The target is the large ribosomal subunit protein uL16 from Pseudomonadota.

Target sequence: MLQPTRLKYRKQQKGRNTGIATRGNKVSFGEFGLKAVGRGRLTARQIEAARRAMTRHIKRGGRIWIRVFPDKPITEKPIQVRMGGGKGNVEYYIAEIKPGKVLYEMDGVPEELAREAFELAAAKLPIPTTFVVRQVGQ

Starting nanobody, numbered sequentially rather than by an antibody scheme: QVQLQESGGGLVQAGGSLRLSCVASGRTSTSTIDVWFRQAPGKERKFVAAILSNSTKYAESVKGRFTISRDNAKNTVHLQMNSLKPEDTAVYYCHSYDLLNNKNYWGKGTQVTVSS

Computed backbone of the complex, before any changes:
Amino acid sequence: MLQPTRLKYRKQQKGRNTGIATRGNKVSFGEFGLKAVGRGRLTARQIEAARRAMTRHIKRGGRIWIRVFPDKPITEKPIQVRMGGGKGNVEYYIAEIKPGKVLYEMDGVPEELAREAFELAAAKLPIPTTFVVRQVGQ
Amino acid sequence: QVQLQESGGGLVQAGGSLRLSCVASGRTSTSTIDVWFRQAPGKERKFVAAILSNSTKYAESVKGRFTISRDNAKNTVHLQMNSLKPEDTAVYYCHSYDLLNNKNYWGKGTQVTVSS
Repeated sequence: MLQPTRLKYRKQQKGRNTGIATRGNKVSFGEFGLKAVGRGRLTARQIEAARRAMTRHIKRGGRIWIRVFPDKPITEKPIQVRMGGGKGNVEYYIAEIKPGKVLYEMDGVPEELAREAFELAAAKLPIPTTFVVRQVGQ
Repeated sequence: QVQLQESGGGLVQAGGSLRLSCVASGRTSTSTIDVWFRQAPGKERKFVAAILSNSTKYAESVKGRFTISRDNAKNTVHLQMNSLKPEDTAVYYCHSYDLLNNKNYWGKGTQVTVSS
């Protein structure tokens, strides 16, 4: 006896930050990278603070790439309609991060110095990270 | 104190180009994220393009046609708009978020009108 199975159109729940990074998950520009292990949000201020910490540590010794962009605006206060219809309602910017995303890259410095710089950067970030090295194919 | 002024808007035929500029006066920091938004009549304000340091981001609808750039020496952010379409018609606003001082600044907007 054939039972009709409802092959329903299944929607993924909206707003869930799930899965692992499938783009920007490999060191592509430098020799070393700082990769997200955790999931979360990075504010633009956190991204900049981490960059400044690394720059201060390596001084003029190498190059740093920022592999994340805080393109999501966040409004934390009620709308202020008198100030031009929402022009001033952005409070700050964030980037949503999946595990496996490369956050920063570096080259032009010894590996030990890169590890130290990335430790300083990780201290500014709200998610766990790991040190990675560029994978070179045979 | 910091004031943003857009310029370069106007009327242009479809397929044409415009270059918008946003000049910041009174700025003392270069640690900023600079963003172009646009708002069509009766619509929500939409993201167009952003720049932070040497990294850029674009809305999908403008990727390949628009280019954001920044001249730190002149405290100016540009939006080069090529291959313009009627759906690009909007008021374009520049926005600057100062990452050191945690302050947001907005321009007054410049009208871009793309005719068929």

Every structure and effect described here comes from computer prediction, not measurement.

In the binder's CDR1, Val35 rests against the target's Tyr93. Could V35Y weaken the interaction with the target? Yes, it is predicted to weaken it greatly. The variant cannot be placed reliably on the target, so its contacts are unknown. A tyrosine ring may not fit where the compact valine sits. The starting design remains the running best.

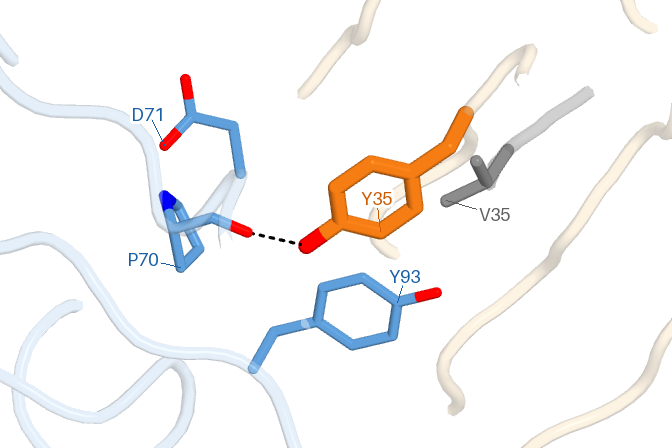
V35Y with the target's Pro70, Asp71 and Tyr93; in close-ups the old side chain is gray, the new one orange and target residues blue. Only one of the repeated predictions is pictured each time, with dashes for its possible hydrogen bonds; the text goes by what most predictions agree on, which may be fewer bonds.

Leu99 in CDR3 lies against the target's helical Ala44, Arg45 and Glu48, and makes a backbone hydrogen bond to Arg45. Is the L99V variant a weaker or stronger partner? Weaker, the prediction suggests, and it is set aside. No dependable binding arrangement emerges. Valine is shorter and branches closer to the backbone, so it may fail to span the same stretch of helix.

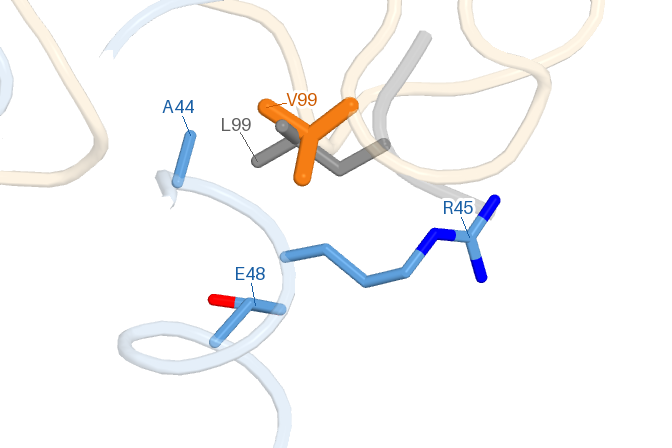
L99V with the target's Ala44, Arg45 and Glu48.

Ser31 in CDR1 touches the target's Glu48 and hydrogen-bonds to it. What does S31G do to predicted affinity? It reduces it, so serine stays. The variant's position on the target is uncertain, but glycine has no hydroxyl to offer the carboxylate and may also loosen the loop.

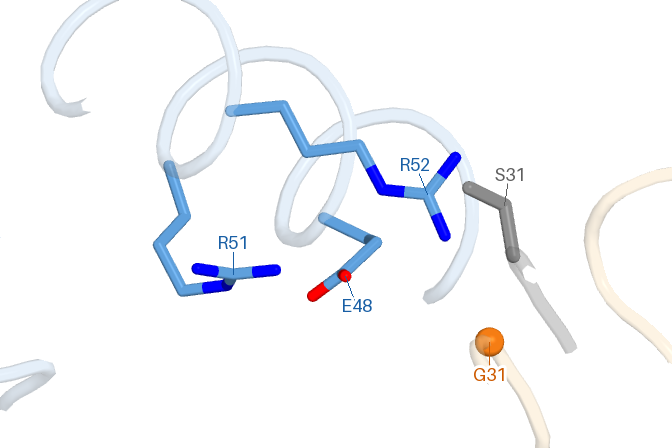
S31G with the target's Glu48, Arg51 and Arg52.

Lys57 in CDR2 contacts the target's loop residues Phe69 and Asp71, forming a salt bridge with the latter. Could K57R weaken the interaction? Unlikely; it is expected to strengthen it, and this variant becomes the running best. Arginine keeps the same partners and the salt bridge, so the contacts alone do not explain the gain. Its flat, charged tip may sit better beside an aromatic ring.

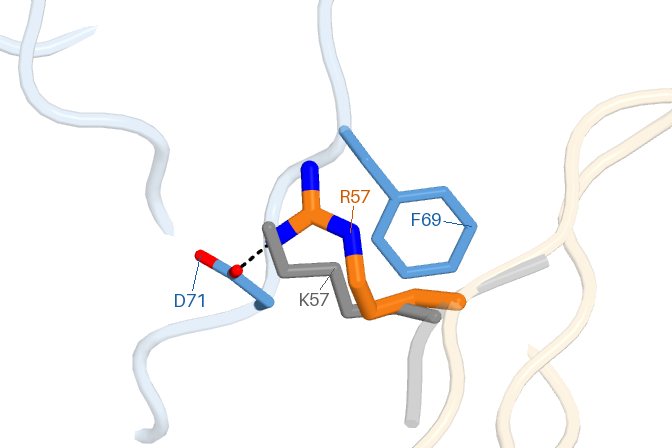
K57R with the target's Phe69 and Asp71.

Also in CDR2, Ile51 only grazes the target's Phe69, while Leu52 nestles against Phe69 and Pro70. Does I51D/L52P make a weaker or stronger partner? Much weaker, by the prediction, and both substitutions are dropped. There is no trustworthy model of the complex. Aspartate brings charge to a position that may help hold the fold together, and proline constrains the backbone; either could be responsible.

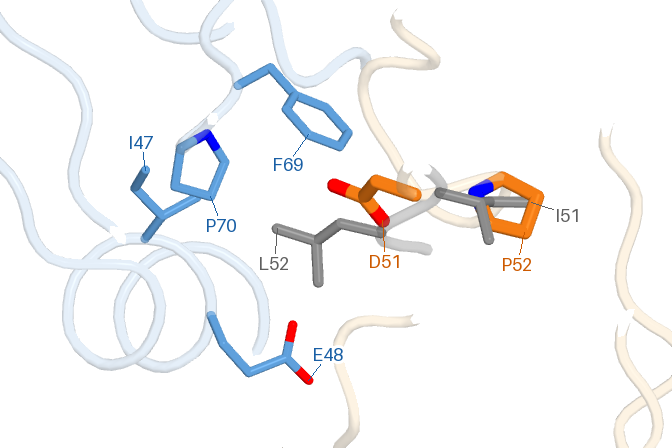
I51D/L52P laid onto the earlier design's pose, with the target's Ile47, Glu48, Phe69 and Pro70.

The binder's Arg57 touches the target's Phe69 and pairs with Asp71, while Leu100 in CDR3 just brushes the target's Arg45 and Arg52. How does R57F/L100I affect predicted affinity? It reduces it sharply, leaving the running best unchanged. The variant finds no convincing placement. Phenylalanine cannot complement the negative charge of Asp71, a plausible cost, though the isoleucine may contribute too.

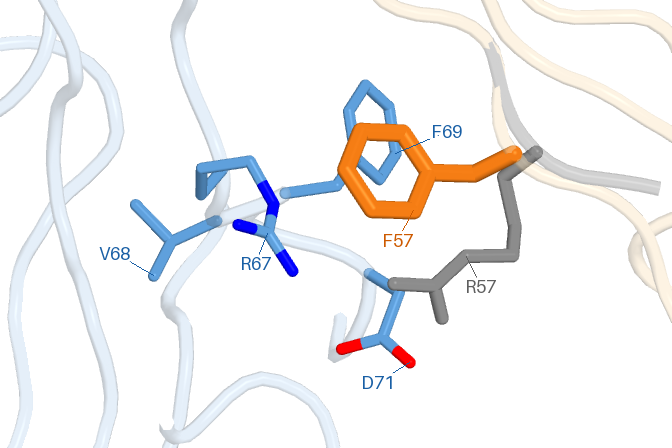
R57F with the target's Arg67, Val68, Phe69 and Asp71.

The binder's Val35 still sits against the target's Tyr93. Could V35W weaken the interaction? Yes, the prediction is that it does, and valine is retained. How this variant would bind is unresolved. Both aromatic replacements fare worse, which suggests limited room, although size cannot be the whole story because the larger tryptophan costs less than tyrosine.

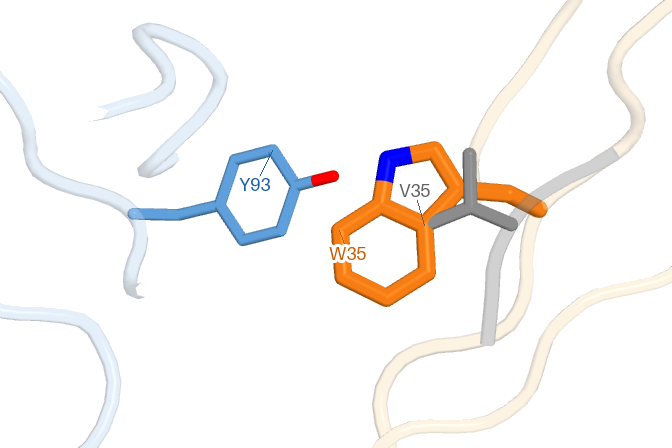
V35W with the target's Tyr93.

The binder's Ser31 hydrogen-bonds to the target's Glu48, and its Leu52 covers Phe69 and Pro70. Is S31Y/L52G a weaker or stronger partner? It is modelled as far weaker and is not carried forward. Without a reliable structure, the cause is open. Tyrosine may crowd the target's helix, while glycine removes the nonpolar side chain that meets the target's loop.

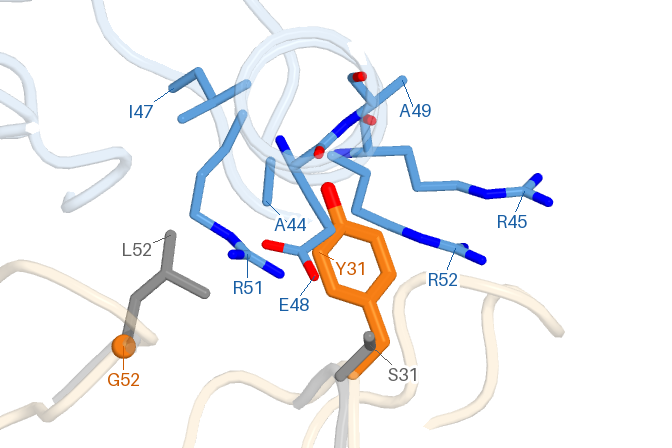
S31Y/L52G laid onto the earlier design's pose, with target residues including Ile47, Glu48, Arg51 and Arg52.

Ser53 in CDR2 makes only glancing contact with the target's Arg51. What does S53N do to predicted affinity? It raises it, and the substitution joins K57R in the running best. Asparagine hydrogen-bonds to the target's Glu48 and lies against Arg51. Its amide can both donate and accept hydrogen bonds, which may suit this mixed-charge patch, though the new bond need not be the cause of the gain. Meanwhile, the binder's Arg57 loses its salt bridge to Asp71, so that pairing seems dispensable.

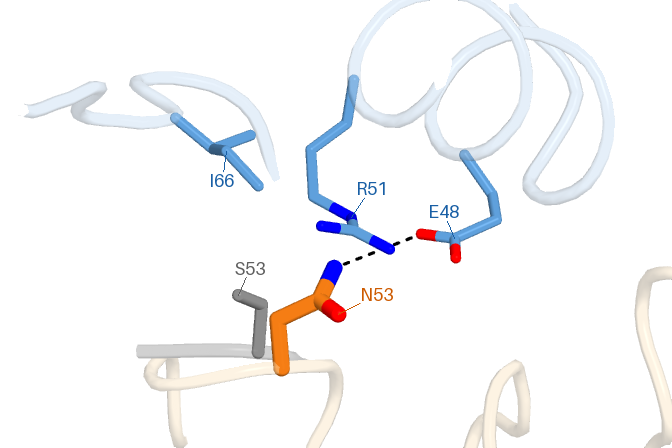
S53N with the target's Glu48, Arg51 and Ile66.

Asn102 in CDR3 leans on the target's Arg45. Could N102Y weaken the interaction? Yes, a large loss is predicted, so asparagine stays. Tyrosine keeps the contact and even adds a hydrogen bond to Arg45. However, the binder's Ser31 loses both its contact and its hydrogen bond with Glu48, and the binder's Tyr97 parts from Arg45. The ring probably shifts the binder, so that one local gain costs several contacts elsewhere.

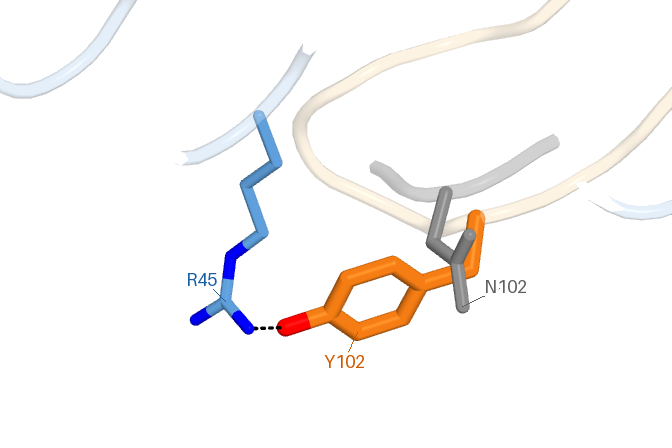
N102Y with the target's Arg45.

In the running best, Ser31 hydrogen-bonds to the target's Glu48, and Ile51 scarcely reaches Phe69. Is the S31T/I51L variant a weaker or stronger partner? Weaker, it appears from the prediction, and neither substitution is kept. Threonine still touches Glu48 but makes no hydrogen bond, and leucine remains marginal to the interface. The salt bridge from the binder's Arg57 to Asp71 returns without rescuing the variant. The missing hydrogen bond is a likely cause, consistent with the other replacements of Ser31, but an effect of I51L cannot be excluded.

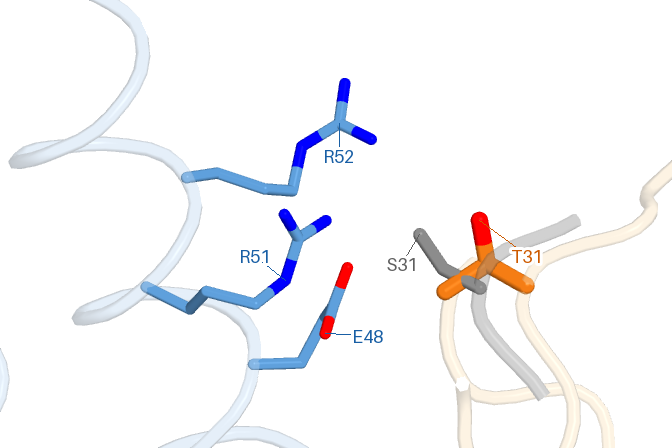
S31T with the target's Glu48, Arg51 and Arg52.

Ile33 in CDR1 touches the target's Phe69 and Tyr93, and the binder's Leu52 touches Phe69 and Pro70. What happens to predicted affinity with I33L/L52M? It rises, and both substitutions enter the running best. Leu33 keeps the same two aromatic partners. Met52 holds on to Phe69 and Pro70 and also reaches the target's Ile47 and Glu48. Its long, flexible side chain may fill the space between helix and loop more completely, but the two substitutions are not tested separately, so neither can take the credit alone.

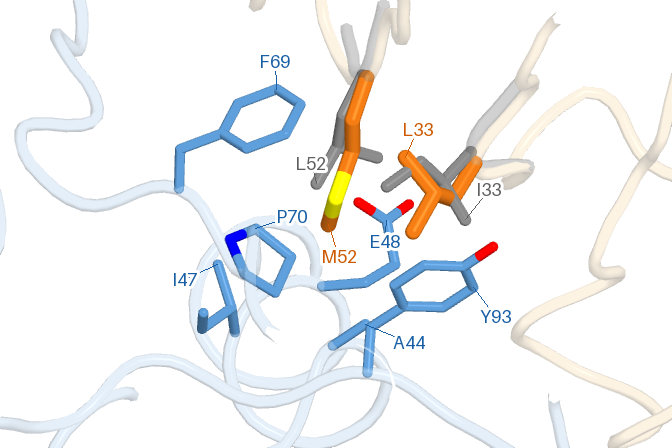
I33L/L52M with the target's Ala44, Ile47, Glu48, Phe69, Pro70 and Tyr93.

Ser55 in CDR2 sits against the target's Phe69. Could S55A weaken the interaction? Unlikely; the predicted strength stays similar, and the running best keeps its serine. Alanine makes the same contact with Phe69, suggesting that the hydroxyl adds little and that either small side chain will do.

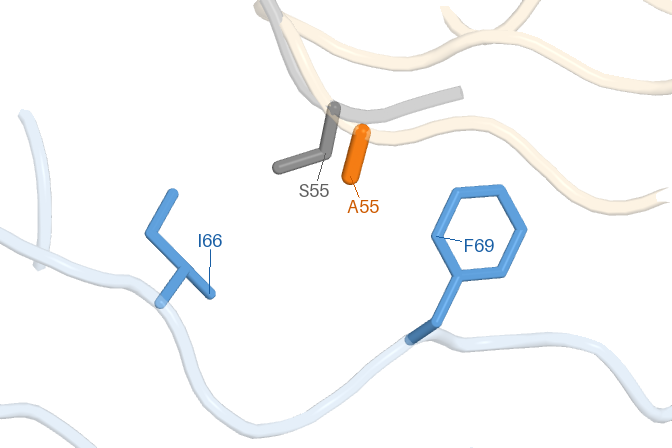
S55A with the target's Ile66 and Phe69.

The binder's Val35 contacts the target's Tyr93, and Leu100 now rests on the target's Arg52. Does V35P/L100V give a weaker or stronger partner? The computed result is much weaker, and the pair is discarded. No credible placement is found. Proline lacks a backbone NH and could disrupt the strand around position 35, while valine may fall short of Arg52. Their effects cannot be separated.

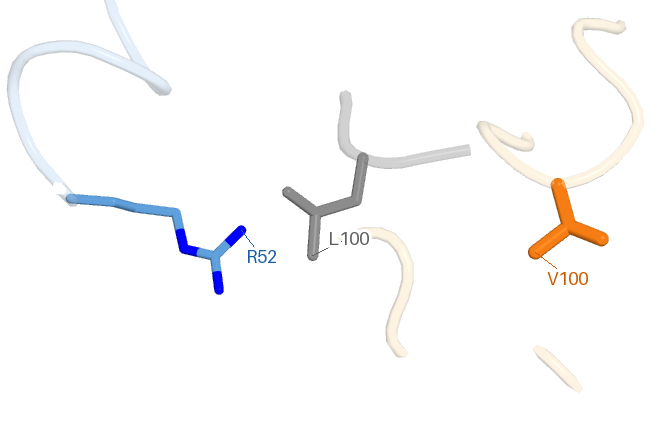
L100V, with the variant laid onto the earlier design's pose, beside the target's Arg52.

The binder's Asn53 now hydrogen-bonds to the target's Glu48 and Arg51 and lies against Arg51 and Ile66. What does N53A do to predicted affinity? It leaves it about the same, so the running best keeps asparagine. Alanine loses both hydrogen bonds and only skims Arg51 and Ile66, and the binder's Met52 no longer touches Glu48. The contacts do not explain why this costs so little. Asparagine improves on serine in the earlier design, yet its hydrogen bonds appear unnecessary once Leu33 and Met52 are present.

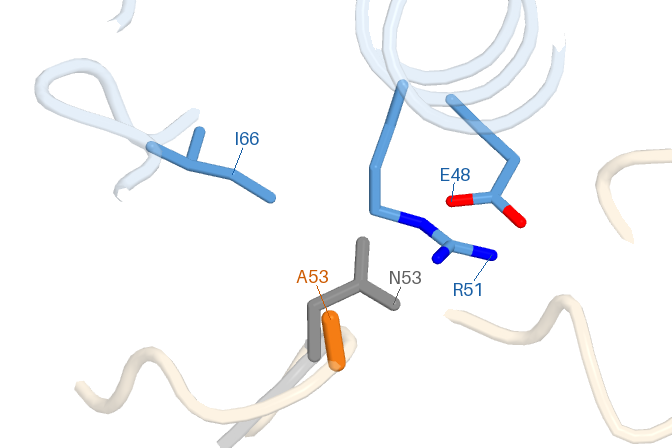
N53A with the target's Glu48, Arg51 and Ile66.

The best design overall carries I33L/L52M/S53N/K57R. It is predicted to bind far better than the starting nanobody, although confidence in its modelled interface is only moderate.

Final sequence: QVQLQESGGGLVQAGGSLRLSCVASGRTSTSTLDVWFRQAPGKERKFVAAIMNNSTRYAESVKGRFTISRDNAKNTVHLQMNSLKPEDTAVYYCHSYDLLNNKNYWGKGTQVTVSS

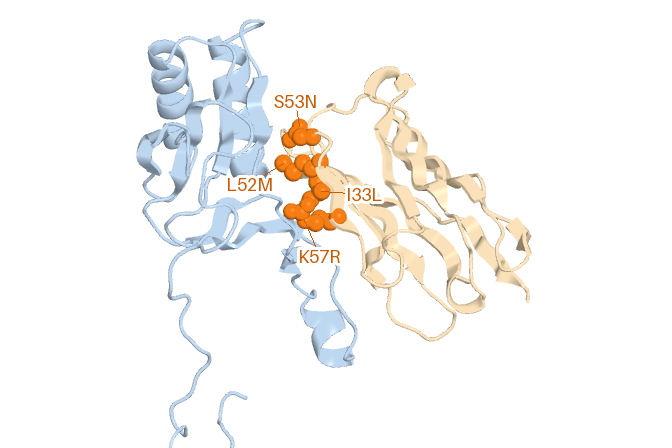
The whole final complex, with the target in pale blue, the binder in pale orange and side chains that differ from the start as orange spheres.

The predictions favor a binder that covers the target's Phe69, Pro70 and Tyr93 with nonpolar side chains of modest bulk. Binder Leu33 meets both aromatic rings, Val35 fits against Tyr93, and Met52 stretches from the loop to Ile47 on the helix. Small residues at binder positions 50 and 55 also border Phe69. Arginine is preferred to lysine at position 57, even though its salt bridge is absent from the final model.

Along the target's helix, the predictions favor serine at binder position 31, hydrogen-bonded to Glu48, leucine at 99 across Ala44, Arg45 and Glu48, and asparagine over tyrosine at 102 beside Arg45. Position 53 accepts asparagine or alanine in the final design. Other modelled contacts go untested: binder His95 and Tyr97 meet the target's Tyr93, Asn104 bonds to the backbone of Glu91, and framework Glu44 pairs with Lys87.

The changes that look best avoided are aromatic rings at binder position 35, tyrosine at 102, valine at 99 and the loss of Ser31. Proline at 35 or 52, glycine at 52, aspartate at 51 and phenylalanine at 57 are also suspect, though each appears only alongside another substitution. An added hydrogen bond or salt bridge is no guarantee of a predicted gain when contacts elsewhere are lost.